Editing a minibinder against CutA

The target is the divalent-cation tolerance protein CutA from Membranihabitans. Its site combines helices, strand residues and loops, with both charged and nonpolar side chains on offer. The binder is a helical miniprotein of 77 residues.

Target sequence: MSLPKIITCYTTISDKESSTKLIDQLLQSKLIACGVAWPAQSQYNWEGNVATEGEYLIYMKSSLALKERLLSRIQDYHPYDVPCILVREVECNLSYHDWVEEQTVV

Starting binder: DDEERRERLMRIQERRLDQIIEYVLESEDFSEDELREFESLTSRMREALEEIIENGSVDFNEPYRIMSEMYRFIQNN

Predicted structure:
């Protein structure tokens, strides 16, 4: 018996309030089963220098059936012009898969 | 019990499918060509769900992928 699949989705955002708002909107729409957010420090090139900023990482779980809908909705809601939105298909234990399916039914 | 689990998962997919079909039927935003493409996706989805039933399967990955394609199809952007 093979393990069932769900998706995990990762994005980054500027601050705690924005991360809470995005997660809340996706939960209300039943597009994710849960979201986890934590603060982090990012570095990137800006105007010839390396910039350092605090930001929030967001890790979400949803149904494989909702993969394309979730990607589109995060793109629409995300405040960045070019957000990173990474999706993986992963195997998980049966009870968690079933829970995720149940949480993502409109 | 595999049969009970399959029935619960099947009901979820059927609810998602009914909602998408209702959305498309009530919308005026789709061209004739787009409606034909949607009908093809609906047929693929129904066939995939029927195979779950006929084979007594609990592997929903194929129906899930088709459902995701259907959601992408109805995005108005």

On the target, a loop from Ser63 to Leu66 leads into a helix bearing Glu68, Arg69, Ser72 and Arg73. Another helix presents Leu94, His97, Asp98, Glu101 and Glu102, followed by a tail of Thr104, Val105 and Val106. Lys5 and Glu89 sit on strands. The starting binder meets this surface with its first and third helices.

All structures and changes in binding described here are predicted, not measured. A script chooses the edits, and each variant is built on and compared with the best design so far, the incumbent.

As a result of Y64W, predicted affinity decreases sharply. Tyr64, on the binder's third helix, lies against the target's Leu64, Ala65, His97 and Glu101, and hydrogen-bonds to the latter two. With tryptophan, the binder cannot be placed reliably on the target. The larger ring, which lacks the hydroxyl, may not fit here, though there are no dependable new contacts to confirm that.

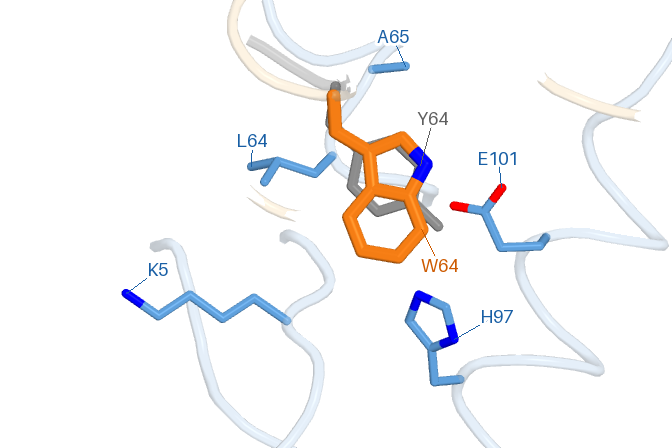
Y64W near the target's Leu64, Ala65, His97 and Glu101, with the old side chain in gray, the new one in orange and target residues in blue. In every panel, a dashed line is a polar contact in that particular model; a bond that most other predictions lack is treated as absent in the text.

Versus the incumbent, S68L is predicted to bind worse. The binder's Ser68, also on the third helix, makes a backbone-to-backbone hydrogen bond with the target's Ala65 and bonds to the backbone of Glu68. The leucine variant's position on the target is uncertain. Where two chains approach this closely, a bulky nonpolar side chain probably gets in the way.

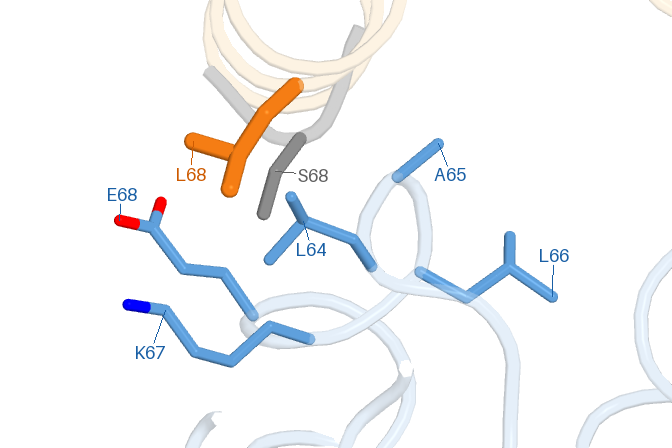
S68L beside the target's stretch from Leu64 to Glu68.

Relative to the incumbent, R65Y seems to favor complex formation in the model. Arg65, on the binder's third helix, touches the target's Leu64 and forms a salt bridge with Glu89, but also sits near the positive Lys5. Tyrosine rests against Leu64 and Glu89 and hydrogen-bonds to the glutamate, plausibly keeping a polar link while relieving the repulsion. The gain comes even though the binder's Arg8 loses its bridge to Asp98 and Tyr64 its hydrogen bond to Glu101. R65Y is carried forward.

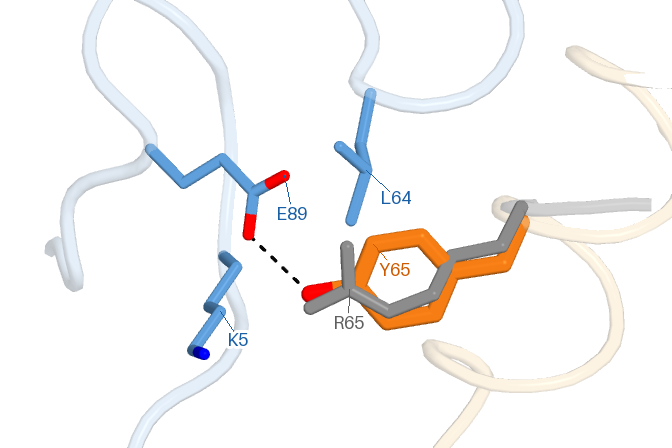
R65Y with the target's Lys5, Leu64 and Glu89.

Carrying Y23E, the modelled complex appears more stable than the incumbent's. Tyr23, on the binder's first helix, has no lasting contact with the target, whereas glutamate forms a salt bridge with the target's Arg69. An idle position now answers a positive charge, which likely explains the gain. Y23E joins the incumbent.

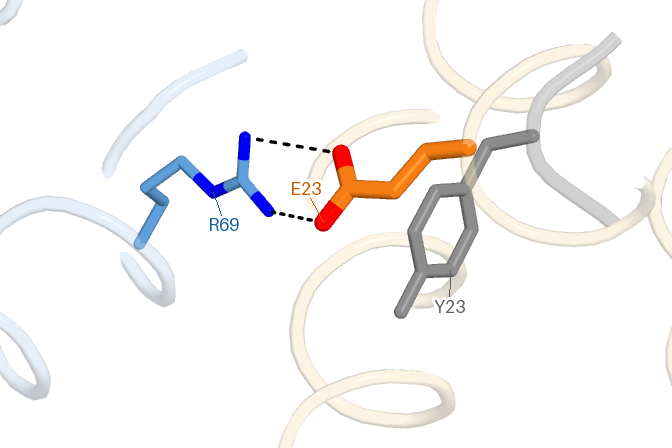
Y23E and the target's Arg69.

With Y64F, predicted target binding is greatly diminished. Phenylalanine still lies against the target's Leu64, Ala65 and Glu101, and touches His97, but it cannot make tyrosine's hydrogen bond to that histidine. The binder's Gln13 also loses a hydrogen bond to Glu101. Since the edit removes only a hydroxyl, it suggests that an aromatic ring alone is not enough here.

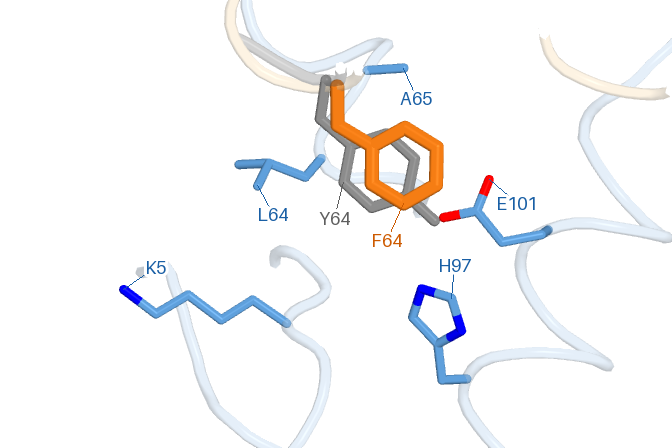
Y64F among the target's Leu64, Ala65, His97 and Glu101.

Given Q75D, predicted binding to the target rises. Gln75, near the end of the binder's third helix, rests against the target's Ser72. Aspartate keeps that contact and adds salt bridges to Arg69 and Arg73. Those arginines are a helical turn apart and point the same way, so a carboxylate seems well placed to serve both. The edit is kept.

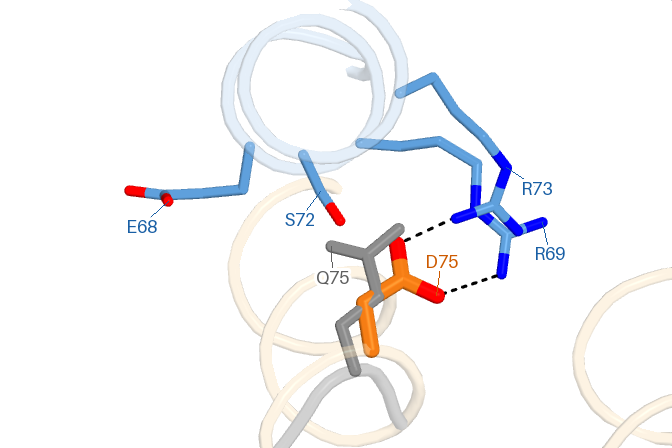
Q75D facing the target's Arg69, Ser72 and Arg73.

As a result of L25A+N61E+I74V, predicted affinity increases. On the binder's third helix, Asn61 already touches the target's Lys5, and glutamate adds a salt bridge to it. Position 25, on the first helix, makes no regular target contact with either side chain, and position 74 only grazes Arg69 before and after. The binder's Asp75 loses its contact with Ser72. The new bridge is a plausible explanation, but the edits arrive together and none can be credited alone. All three pass into the incumbent.

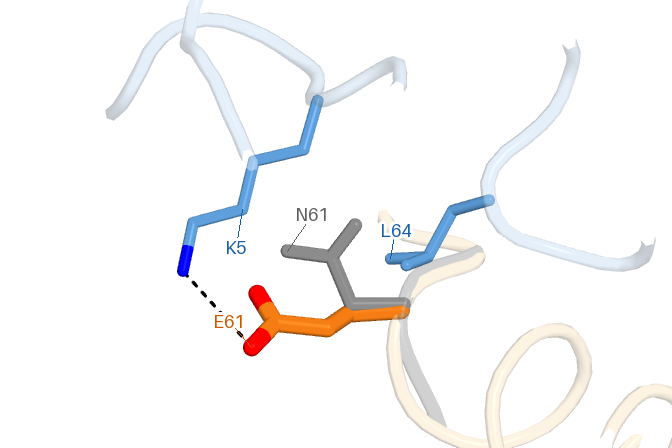
N61E near the target's Lys5 and Leu64.

Versus the incumbent, I21K+E47A+M67L is predicted to bind about equally well. Binder positions 21 and 47, on the first and second helices, stay out of the interface. On the third helix, leucine at 67 leans on the target's Ala65 just as methionine does. Trading one nonpolar side chain for another appears tolerable in this combination, but the incumbent stays as it is.

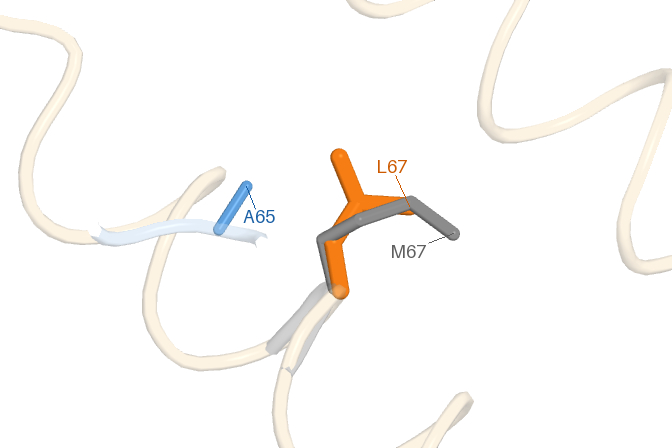
M67L next to the target's Ala65.

Relative to the incumbent, R5K seems to disfavor complex formation in the model. Arg5, early in the binder's first helix, lies against the target's Asp98 and forms a salt bridge with it. Lysine keeps the charge but only brushes Asp98 and Leu94. A new bridge from the binder's Arg8 to Glu102 does not make up the difference. Arginine's reach and broad guanidinium group may matter as well as its charge.

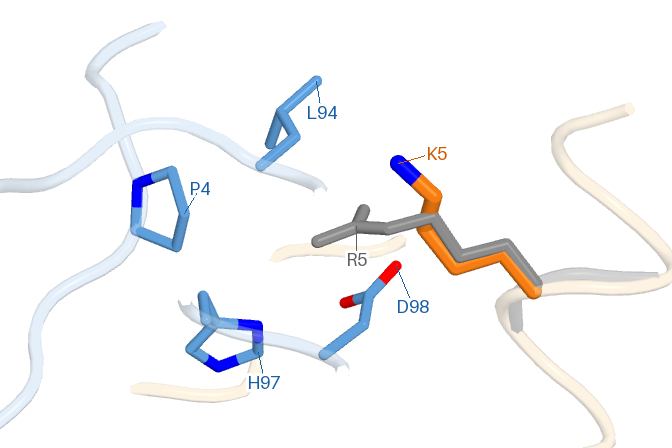
R5K with the target's Leu94, His97 and Asp98.

Carrying D75F, the modelled complex appears far less stable than the incumbent's. Phenylalanine settles against the target's Arg69 and Ser72, but the aspartate's bridges to Arg69 and Arg73 are gone. An aromatic ring can interact favorably with arginine, yet here it seems a poor substitute for an opposite charge.

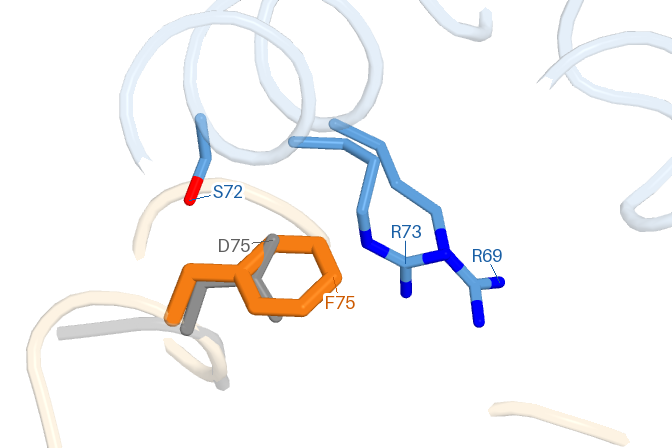
D75F beside the target's Arg69, Ser72 and Arg73.

With E23F, predicted target binding is diminished. The binder's Glu23 bridges to the target's Arg69, while phenylalanine finds no consistent partner. The variant apparently gives up a charge pair and gets no packing in return.

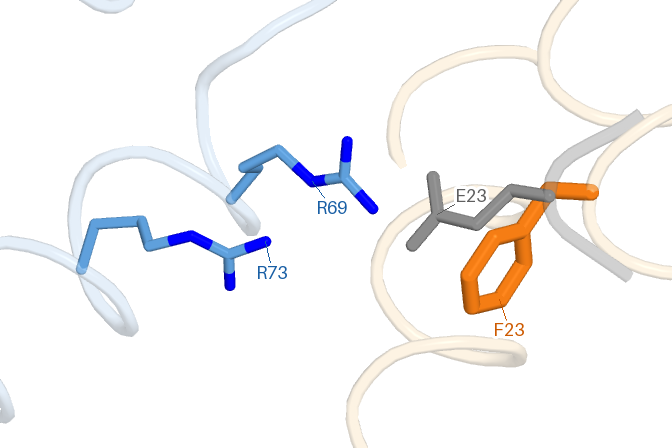
E23F near the target's Arg69 and Arg73.

Given E23Y, predicted binding to the target drops. This restores the binder's starting residue, which again makes no lasting target contact, and the bridge to Arg69 disappears. Both aromatics fall behind glutamate, so negative charge is probably what this position contributes.

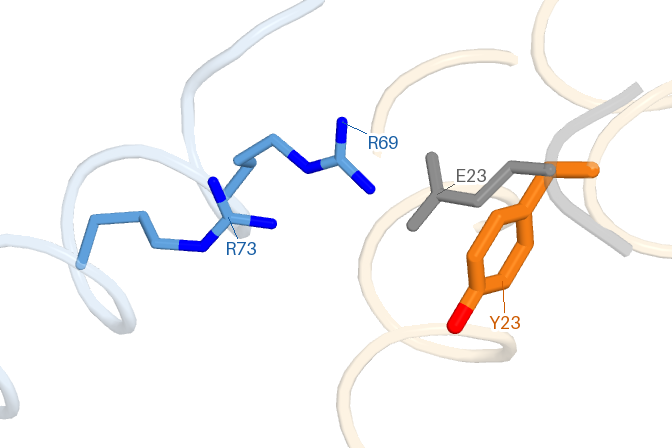
E23Y with the target's Arg69 and Arg73.

As a result of L9F+V74A+D75P, predicted affinity decreases steeply. Leu9, on the binder's first helix, nestles against the target's His97 and Glu101, and phenylalanine keeps neither contact. Alanine at 74 skims Arg69 as valine does. Proline at 75 gives up the bridges to Arg69 and Arg73, and lacks the backbone NH that helps hold a helix together. Elsewhere, the binder's Arg5 moves from Asp98 to Leu94, Arg8 bridges to Asp98 and Glu102, and Gln13 loses its bond to Glu101. With so much changing at once, the loss cannot be assigned to one edit.

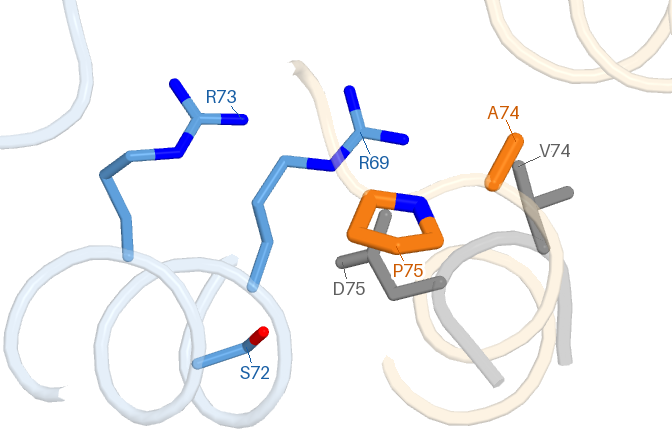
D75P and V74A near the target's Arg69, Ser72 and Arg73.

Versus the incumbent, R5D is predicted to bind much worse. In place of the arginine's salt bridge, the binder now holds a negative charge close to the target's negative Asp98. The binder's Arg8 again picks up Glu102, without rescuing the variant. Turning attraction into repulsion would explain why this loss is larger than with lysine.

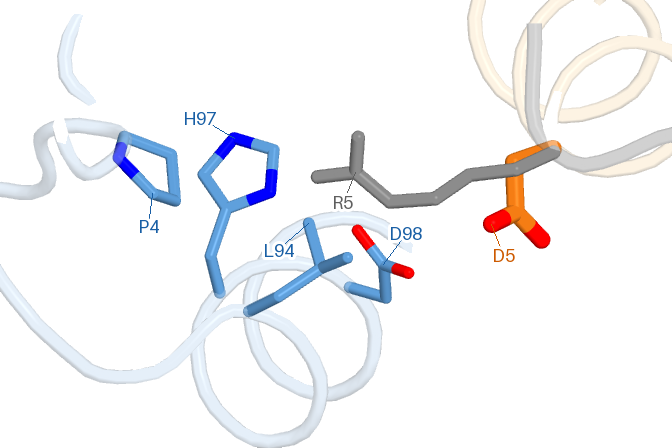
R5D near the target's Leu94, His97 and Asp98.

Relative to the incumbent, R16M seems to strongly disfavor complex formation in the model. Arg16, in the middle of the binder's first helix, bridges to the target's Glu101, touches Ala65, and hydrogen-bonds to Ser63 and to both the side chain and backbone of Thr104. Methionine only rests against Leu66. The binder's Gln13 also loses Glu101 and Tyr71 loses Ala65, while Tyr64 gains contact with His97. Methionine is long and flexible too, so the missing ingredient is likely the charged, hydrogen-bonding tip that ties the target's loop, helix and tail together.

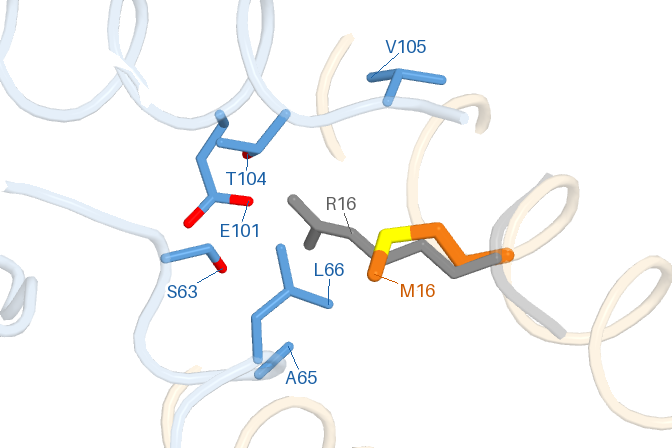
R16M among the target's Ser63, Ala65, Leu66, Glu101 and Thr104.

Carrying E28D, the modelled complex appears about as stable as the incumbent's. Position 28 is in a binder loop, and neither acid engages the target. Shortening a side chain away from the interface while keeping its charge makes little apparent difference, and the edit is not adopted.

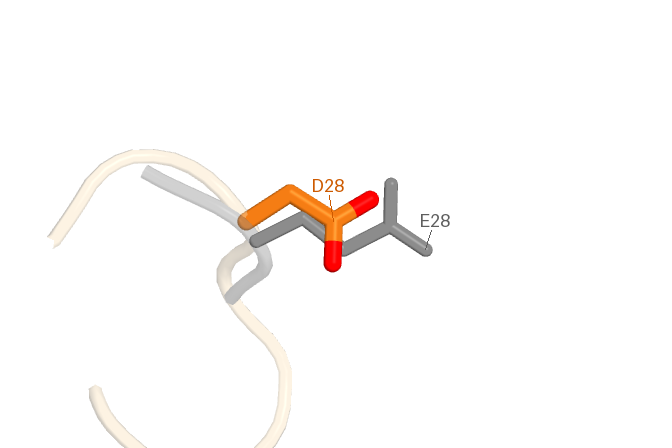
E28D, with no target residue close enough to be drawn.

With I12S+R15K+Y64F, predicted target binding is greatly diminished. On the binder's first helix, Ile12 fits against the target's Glu101, Glu102 and Val105, whereas the small, polar serine only just reaches Val105. Lysine at 15 keeps arginine's contact with Val105 but loses its hydrogen bond to the Val106 backbone. Phenylalanine at 64 again keeps the ring contacts without the bond to His97. Y64F alone caused a large predicted loss in an earlier incumbent, so this variant cannot tell us what the other two edits cost.

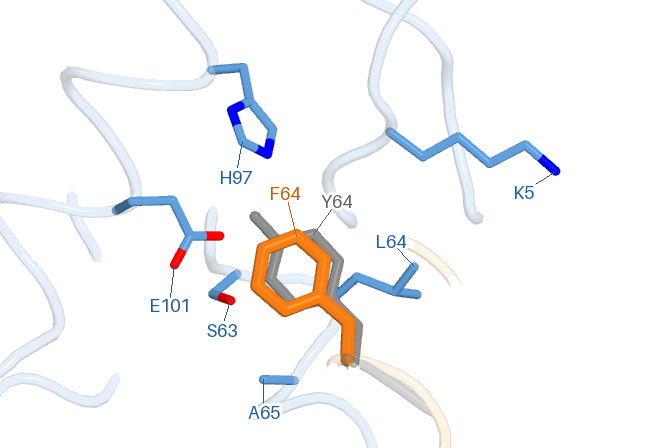
Y64F with the target's Ser63, Leu64, Ala65, His97 and Glu101.

Given R5Q, predicted binding to the target drops. Glutamine hydrogen-bonds to the target's Asp98 and touches Leu94, and the binder's Asp75 regains contact with Ser72, but the salt bridge at position 5 is gone. Lysine, aspartate and glutamine all lack that bridge and all trail arginine, which suggests that the pairing itself is what counts.

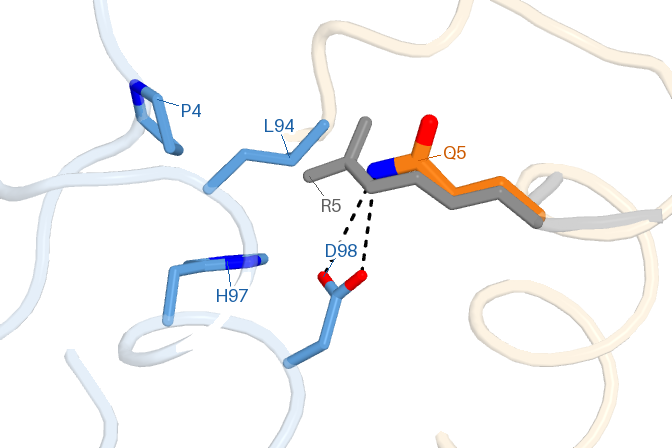
R5Q alongside the target's Leu94, His97 and Asp98.

As a result of R8K+E23R+Y65A, predicted affinity decreases sharply. In the incumbent, the binder's Arg8 has only a glancing contact with the target's Asp98 and Glu102, Glu23 bridges to Arg69, and Tyr65 engages Leu64 and Glu89. The variant yields no trustworthy bound arrangement, so its contacts cannot be read. Arginine at 23 would be expected to repel Arg69, and alanine at 65 offers neither ring nor hydroxyl, but the separate effects are unknown.

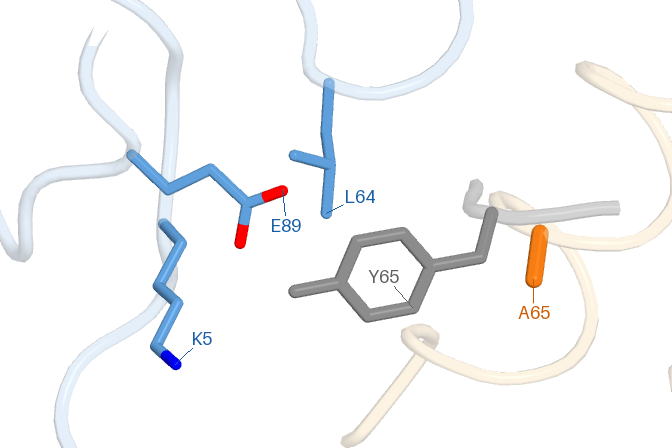
Y65A near the target's Lys5, Leu64 and Glu89.

The best design overall carries Y23E+L25A+N61E+R65Y+I74V+Q75D. It is predicted to bind far better than the starting binder, and its interface is modelled with confidence.

Final binder: DDEERRERLMRIQERRLDQIIEEVAESEDFSEDELREFESLTSRMREALEEIIENGSVDFEEPYYIMSEMYRFVDNN

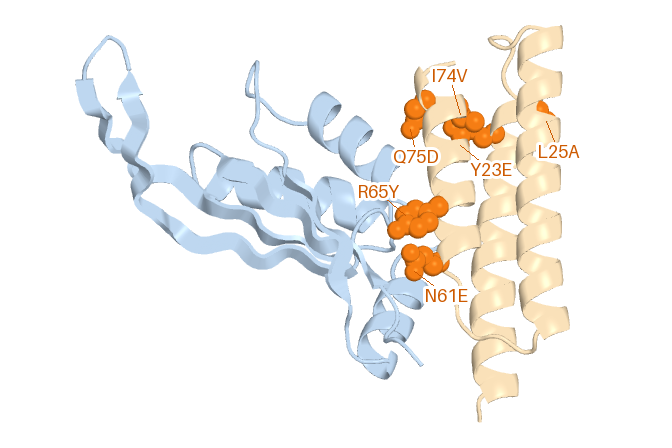
The whole final complex, with the target in pale blue, the binder in pale orange and the side chains that differ from the start as orange spheres.

For this target, the predictions favor matching charge patch by patch. The target's Arg69 and Arg73 call for acids on the binder, glutamate at 23 and aspartate at 75, and Glu61 pairs with the target's Lys5, although that edit was never tried alone. The target's acidic helix calls for arginines, at binder position 5 for Asp98 and at 16 for Glu101 and the polar groups around it.

Around the target's Leu64 and Ala65, the predictions favor tyrosines at binder positions 64 and 65, whose rings make close contact while their hydroxyls reach His97 and Glu89, and a small serine at 68, where the backbones meet. The binder's Leu9, Ile12, Arg15 and Tyr71 also line the interface, though no variant isolates their contributions. What the predictions disfavor is placing like charges together, trading salt bridges for nonpolar bulk, enlarging position 68, and assuming that a close relative will do, such as lysine for the binder's Arg5 or another aromatic for its Tyr64.